# Designing a minibinder for an Acinetobacter pyrophosphatase

The target is a non-canonical purine NTP pyrophosphatase from the Acinetobacter calcoaceticus/baumannii complex. Its binding site combines loops with nearby helices. All structures and binding effects here are computed, not measured.

Target sequence: MKIIVTTGNPCKLKELNHYMQGTEVSFVSRQTKIEELQTFNESELLNDKLEKAFAIFKEPVLVEHASLYLEILNNFPGGLTEIFWETLQADKFCELFKGTKIVAKTSIGYCDGRKTYNFEGISEGIVSNQPKGDRSFQWDCVFIPMGYEKTYAELGDEKLEISMRKKAFDLFKKFIEAQK

Starting binder, 76 residues: QSPEDKELIADFMQDFVEEIEKKGVSIQTIKDFLKEQLKENKNFSPEMEEIIKKIINSSSKEEFRKLLKQFFALFQ

In silico complex, binder last:
Amino acid sequence: MKIIVTTGNPCKLKELNHYMQGTEVSFVSRQTKIEELQTFNESELLNDKLEKAFAIFKEPVLVEHASLYLEILNNFPGGLTEIFWETLQADKFCELFKGTKIVAKTSIGYCDGRKTYNFEGISEGIVSNQPKGDRSFQWDCVFIPMGYEKTYAELGDEKLEISMRKKAFDLFKKFIEAQK
Amino acid sequence: QSPEDKELIADFMQDFVEEIEKKGVSIQTIKDFLKEQLKENKNFSPEMEEIIKKIINSSSKEEFRKLLKQFFALFQ
Repeated sequence: MKIIVTTGNPCKLKELNHYMQGTEVSFVSRQTKIEELQTFNESELLNDKLEKAFAIFKEPVLVEHASLYLEILNNFPGGLTEIFWETLQADKFCELFKGTKIVAKTSIGYCDGRKTYNFEGISEGIVSNQPKGDRSFQWDCVFIPMGYEKTYAELGDEKLEISMRKKAFDLFKKFIEAQK
Repeated sequence: QSPEDKELIADFMQDFVEEIEKKGVSIQTIKDFLKEQLKENKNFSPEMEEIIKKIINSSSKEEFRKLLKQFFALFQ
């Protein structure tokens, strides 16, 4: 079973196929630019992105969105996480929010060609005192998952076992297995 | 977070609103977020709830930004 994903990042694609090991699913990258609906409502953003992706490919497609929720800001930025991060960057993010509670969420939208399905996983954590580890991937260098002392960036491959993304894809895997 | 950190956060949030408007995100998007927060969040003080309602009902960009800065200055 082949499912289209819109990421062109080989590392992301390898990770997705790792999560779906033992299933009939294999992901096929068809890189395309999909303008994200700018809204706090992450569910609305995800469903809009899924609708646009299916309209382009007209084949089974999966989209995802990662979002942050800061307790001190009453769960802002949510669906506006990308703009929020782009405005701050790592150093300022830590300066403003170090030591505060933060939730990371991965949301998955899947269209099988007839119906749509949504899955999500969360990781609770604390904002690091300063950026640590590789800064090349989003906010990984500022997010310390609950139960750990290292950022996602410092954890490296260990992140694959514990992340909000793994939790979301575990639910997707269960859904696929229940289809038979 | 210290009083100084809260003020820095409020100033950043004001600058952030300006940036999202430049990228085409409407003031209504922020109002819609605050409407959802009133409905779902029970941690707002009466003072915070009152200012959120004023933000939602604001009629000019100048009034909106002034009230939003006040809201983030009260945020705990």

## 1. I20M

Q: Is I20M predicted to be neutral for binding?

A: No, beneficial. In binder helix 1, Ile20 packs on target Ile83, whereas methionine only grazes Ile83 and Leu80. Binder Thr29 gains hydrogen bonds to target Thr39 and Phe40, so the benefit may be indirect. I20M is kept.

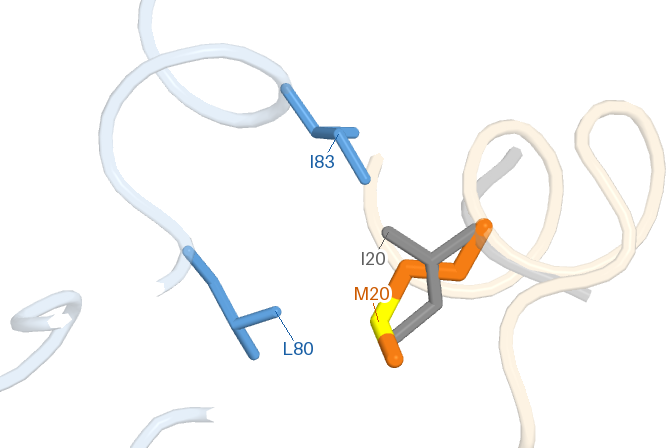
I20M near target Leu80 and Ile83, with the old side chain gray, the new one orange and target residues blue. In every panel, a dashed line is a polar contact in that particular model; only those that persist from model to model count as bonds in the text.

## 2. Q1M and F33M

Q: Do Q1M and F33M improve, impair or maintain binding?

A: They likely impair it. The binder's first residue still touches target Ile72. In helix 2, position 33 trades target Phe40 and Phe76 for Gln38, Thr39 and Leu80. Lost aromatic packing may be the cost, and both mutations are dropped.

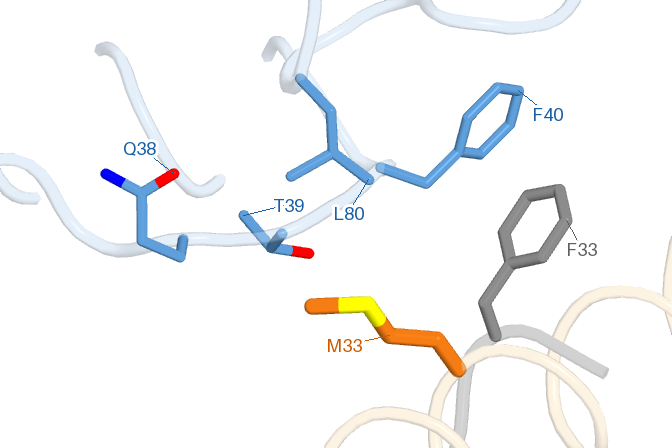
F33M with target Gln38, Thr39, Phe40 and Leu80, the old binder laid onto the new pose.

## 3. F12M and K23R

Q: What is the expected outcome of F12M with K23R?

A: Probably improved binding. In helix 1, flexible Met12 keeps target Phe84, Leu88 and Leu96 and exchanges Thr87 for Phe97, perhaps fitting this hydrophobic patch better. Arg23 preserves lysine's salt bridge to target Glu86. Either could be responsible, and both are kept.

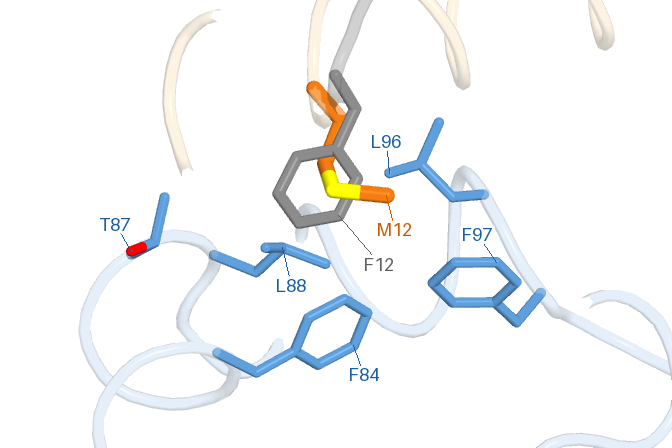
F12M among target Phe84, Thr87, Leu88, Leu96 and Phe97.

## 4. M13V and K35I

Q: How does the M13V, K35I variant compare with the best design so far?

A: It is predicted to bind far more weakly. Met13 in helix 1 reaches target Phe76, but the shorter valine has no lasting contact. Position 35 in helix 2 has none either way, so lost reach is the likelier cause. Neither mutation stays.

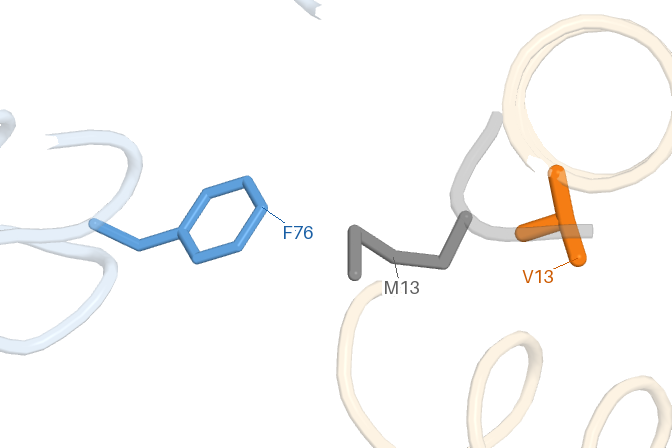
M13V beside target Phe76.

## 5. F16T and Q37W

Q: F16T plus Q37W: good idea or bad idea?

A: Bad idea, as predicted binding drops sharply. Phe16 in helix 1 covers target Phe76, Leu80, Ile83, Phe84 and Thr87, while threonine retains only Phe84. Trp37 in helix 2 keeps a hydrogen bond to target Asn74 and adds packing on Phe40 and Phe76. A polar group may suit the oily patch at position 16 poorly, though either mutation could hurt. Both are dropped.

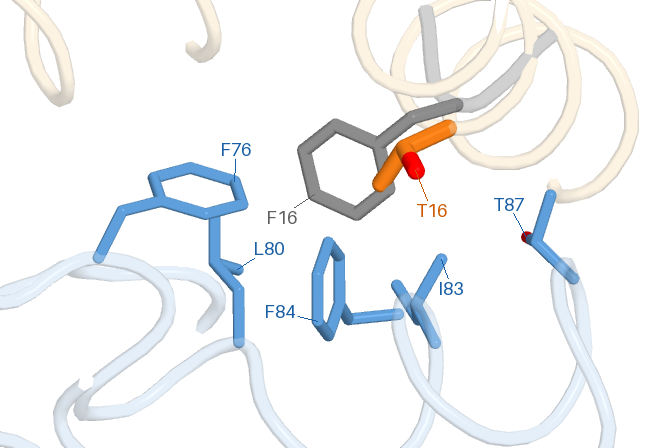
F16T with target Phe76, Leu80, Ile83, Phe84 and Thr87.

## 6. L8I and F16Y

Q: What do L8I and F16Y do to predicted affinity?

A: They lower it greatly, leaving no reliable binding pose. Leu8 in helix 1 only brushes target Glu95 and Leu96, whereas Phe16 is central. Tyrosine's hydroxyl may be unwelcome among hydrophobic neighbors, but L8I cannot be cleared. Neither is kept.

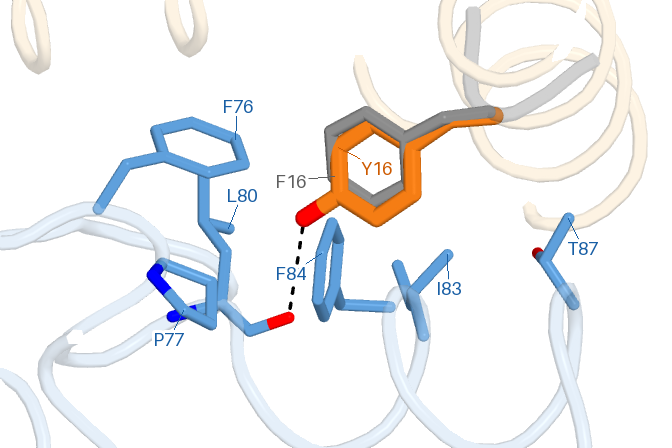
F16Y with target Phe76, Pro77, Leu80, Ile83, Phe84 and Thr87.

## 7. E19N

Q: Is E19N a neutral change in the predictions?

A: No, it is detrimental. This helix 1 position swaps packing on target Ile83 for a hydrogen bond to Thr87. Binder contacts with target Thr39, Ile72 and Phe97 also vanish, perhaps outweighing the new bond. The variant is set aside.

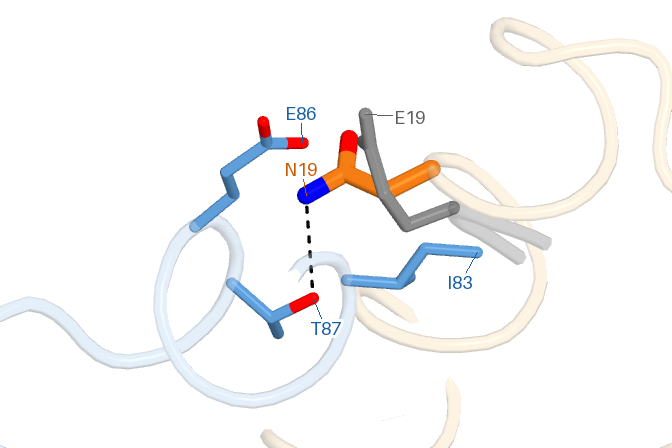
E19N near target Ile83, Glu86 and Thr87.

## 8. E19N, M20V, T29V and F75L

Q: Do E19N, M20V, T29V and F75L together improve, impair or maintain binding?

A: They likely improve it. Asn19 again bonds to target Thr87, and Val20 packs on Ile83, which methionine only grazed. Val29 in helix 2 trades hydrogen bonds for nonpolar contact with target Phe40. In helix 4, Leu75 keeps target Leu73 and exchanges Ile72 for Asn74. Since E19N hurts alone, its companions probably supply the gain or change its setting. All four are kept.

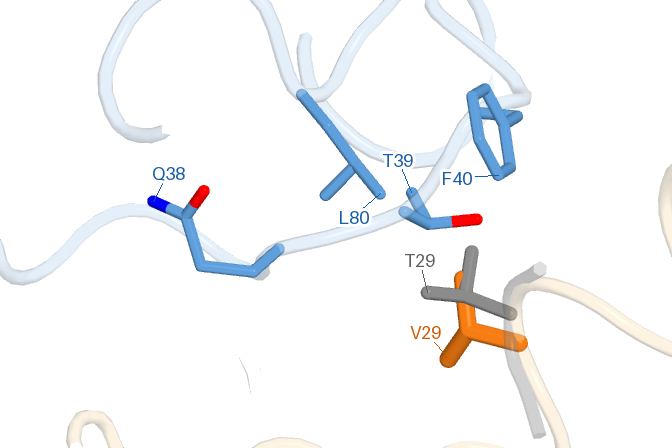
T29V with target Gln38, Thr39, Phe40 and Leu80.

## 9. F16V

Q: What is the expected outcome of F16V?

A: Probably unchanged binding. Valine keeps target Phe84 and touches Phe76 and Thr87 instead of Leu80 and Ile83. Given the threonine and tyrosine variants, nonpolar character may matter more here than a ring. Phe16 stays.

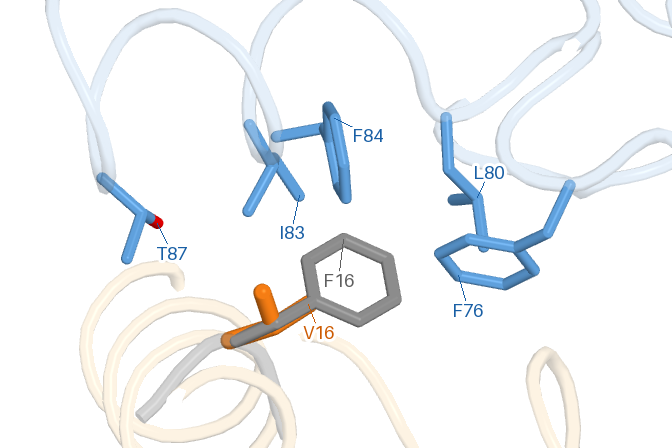
F16V with target Phe76, Leu80, Ile83, Phe84 and Thr87.

## 10. I30Y and Q37L

Q: How does the I30Y, Q37L variant compare with the best design so far?

A: It is expected to bind far more weakly, with no dependable pose. In helix 2, Ile30 packs on target Phe40, and Gln37 hydrogen-bonds to Asn74. Tyrosine may crowd the interface, and leucine's side chain cannot make those bonds. Both are dropped.

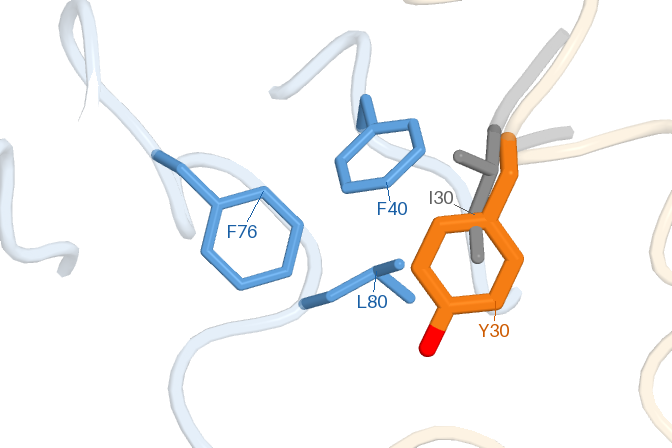
I30Y near target Phe40, Phe76 and Leu80.

## 11. Q1E, I9Y, N19A and L75K

Q: Q1E, I9Y, N19A and L75K: good idea or bad idea?

A: Bad idea, with a large predicted loss. Tyr9 in helix 1 keeps target Leu96 and Phe97, adding Ile72 and a hydrogen bond. However, Ala19 cannot bond to target Thr87, and charged Lys75 leaves Leu73 and Asn74. Position 1 has no steady contact either way. The losses may outweigh tyrosine's additions, and none of the four stays.

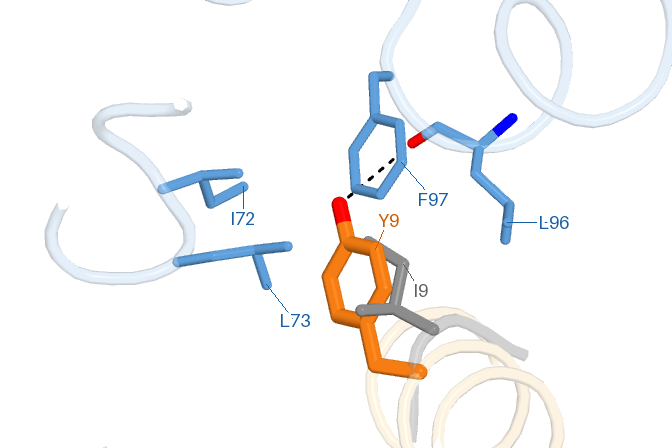
I9Y with target Ile72, Leu73, Leu96 and Phe97.

## 12. F33R and K42V

Q: What do F33R and K42V do to predicted affinity?

A: They raise it. Arg33 packs on target Phe40 and Phe76 as phenylalanine did, and its positive charge may favor their aromatic faces. Binder loop position 42 has no steady contact before or after. The contacts do not settle which mutation helps, and both are kept.

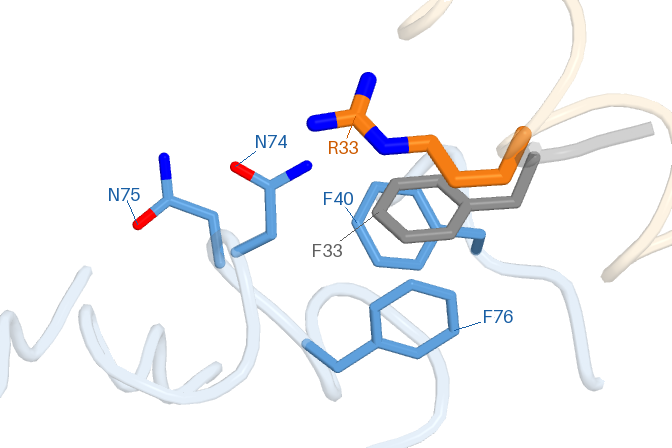
F33R with target Phe40, Asn74, Asn75 and Phe76.

## 13. E4A and L8F

Q: Are E4A and L8F predicted to be neutral?

A: No, detrimental. In helix 1, position 4 makes no lasting contact, and Phe8 merely skims target Leu96, as leucine does. Binder Val29 loses target Thr39, but the contacts explain little. Both are dropped.

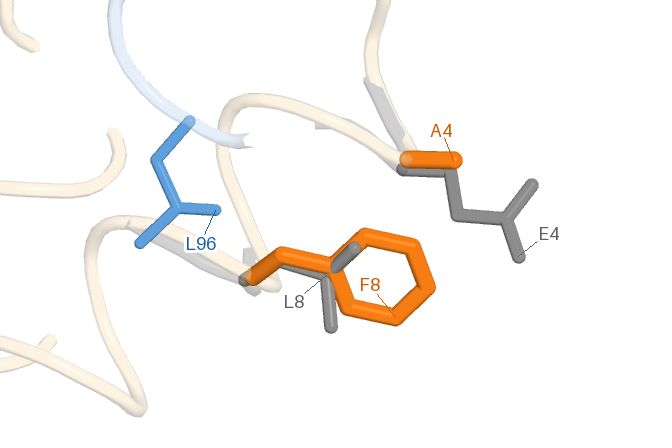
L8F and E4A, with target Leu96.

## 14. L8V, R23I, Q37T and N41H

Q: Do L8V, R23I, Q37T and N41H improve, impair or maintain binding?

A: They likely impair it severely, and no credible pose emerges. Isoleucine cannot form Arg23's salt bridges to target Glu82 and Glu86, and threonine may be too short to replace Gln37 at target Asn74. Binder Leu8 and loop residue Asn41 have little contact to lose. The polar links are plausible causes, and all four mutations are dropped.

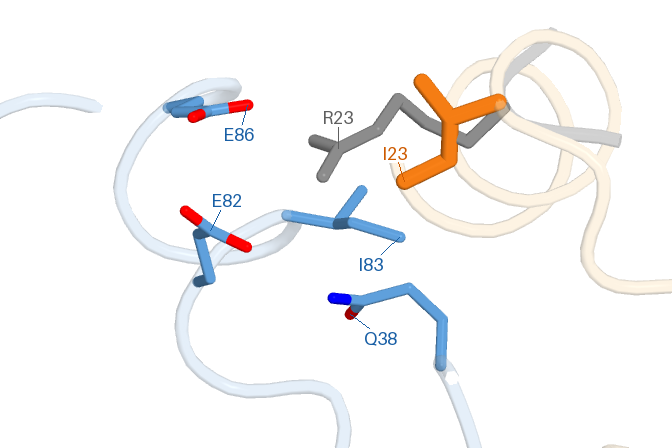
R23I with target Gln38, Glu82, Ile83 and Glu86, the variant laid onto the earlier design's pose.

## 15. L8F and S45T

Q: What is the expected outcome of L8F with S45T?

A: Probably diminished binding. Phe8 again only skims target Leu96, and binder loop position 45 has no steady contact either way. The recurring L8F is suspect, though the contacts offer no clear reason. Neither stays.

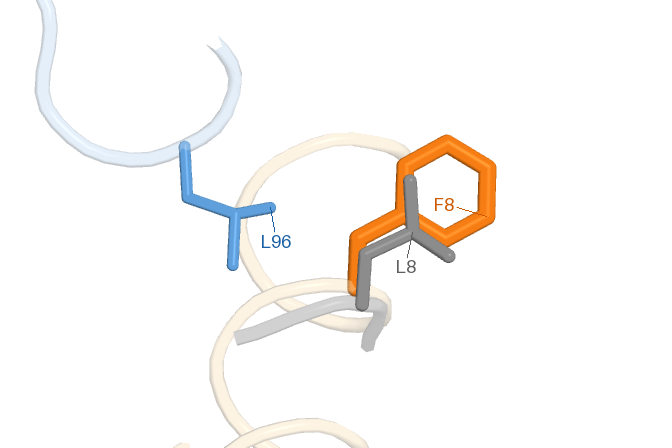
L8F beside target Leu96.

## 16. F72L

Q: How does the F72L variant compare with the best design so far?

A: It is modelled to bind more weakly. Binder Phe72 in helix 4 packs on target Leu73 and Phe76, while leucine just brushes Leu73. The larger ring seems needed to span both, and it stays.

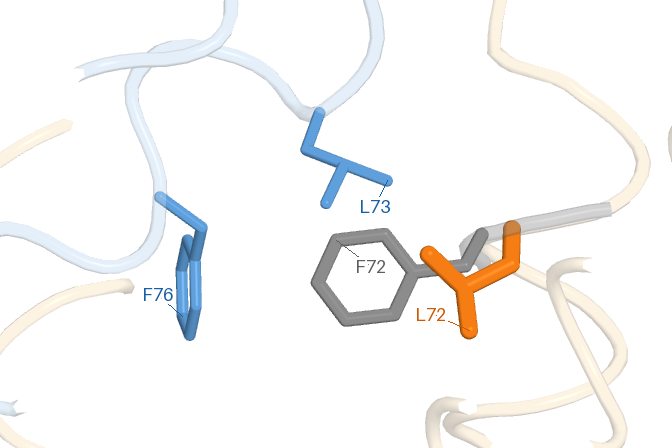
F72L with target Leu73 and Phe76.

## 17. L8F and R33F

Q: L8F plus R33F: good idea or bad idea?

A: Bad idea, as predicted binding drops. Phe8 now packs on target Glu95 and Leu96, and position 33 keeps Phe40 and Phe76. The result fits a preference for Arg33, but L8F also appears in two other weaker variants. Both are dropped.

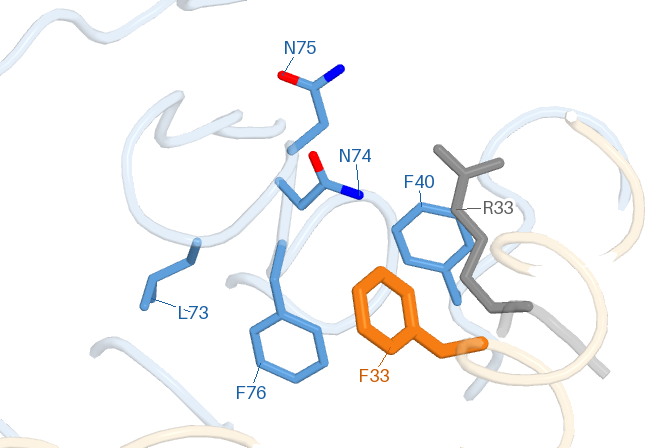
R33F with target Phe40, Leu73, Asn74, Asn75 and Phe76.

## 18. V25L

Q: What does V25L do to predicted affinity?

A: Nothing meaningful. Either residue in this binder loop packs on target Gln38. Binder Phe16 gains target Phe40 while Val29 loses Thr39 and Phe40, changes that may cancel. Val25 stays.

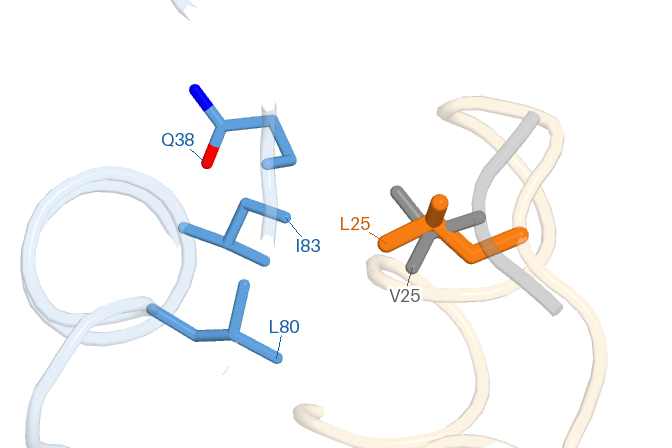
V25L with target Gln38, Leu80 and Ile83.

## What the predictions favor

The best design is variant 12, carrying F12M, E19N, I20V, K23R, T29V, F33R, K42V and F75L. It has a confidently modelled interface and is predicted to bind far better than the start.

Final sequence: QSPEDKELIADMMQDFVENVEKRGVSIQVIKDRLKEQLKENVNFSPEMEEIIKKIINSSSKEEFRKLLKQFFALLQ

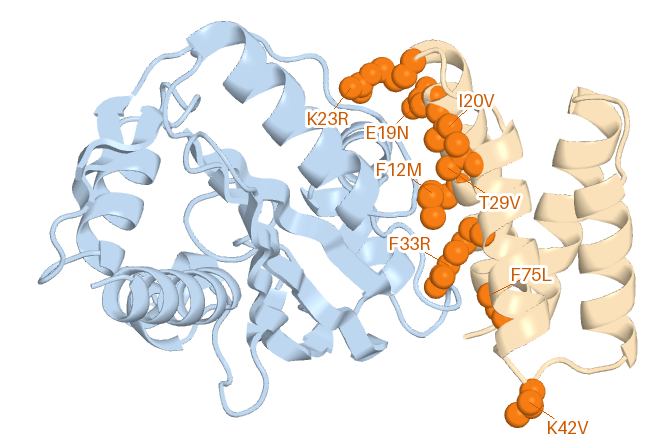
The final complex, with the target pale blue, the binder pale orange and side chains that differ from the start as orange spheres.

The predictions favor a nonpolar face on binder helix 1. Ile9, Met12, Phe16 and Val20 cover target Leu80, Ile83, Phe84, Leu88, Leu96 and Phe97, while the long Met13 reaches Leu73. Position 16 also accepts valine. On the target's loops, binder Val29, Ile30, Arg33 and Leu34 cover Phe40 and Phe76, and Phe72 and Leu75 pack on Leu73.

Polar links complete the interface: positive Arg23 pairs with target Glu82 and Glu86, and Gln37 hydrogen-bonds to Asn74. Binder Asn19 bonds to target Thr87, but is favored only alongside other mutations.

The predictions argue against shrinking binder Phe72. More tentatively, since these mutations come in combinations, they disfavor hydroxyl groups at 16, a short side chain at 13, phenylalanine at 8, tyrosine at 30, lysine at 75, and giving up the polar links at 23 and 37.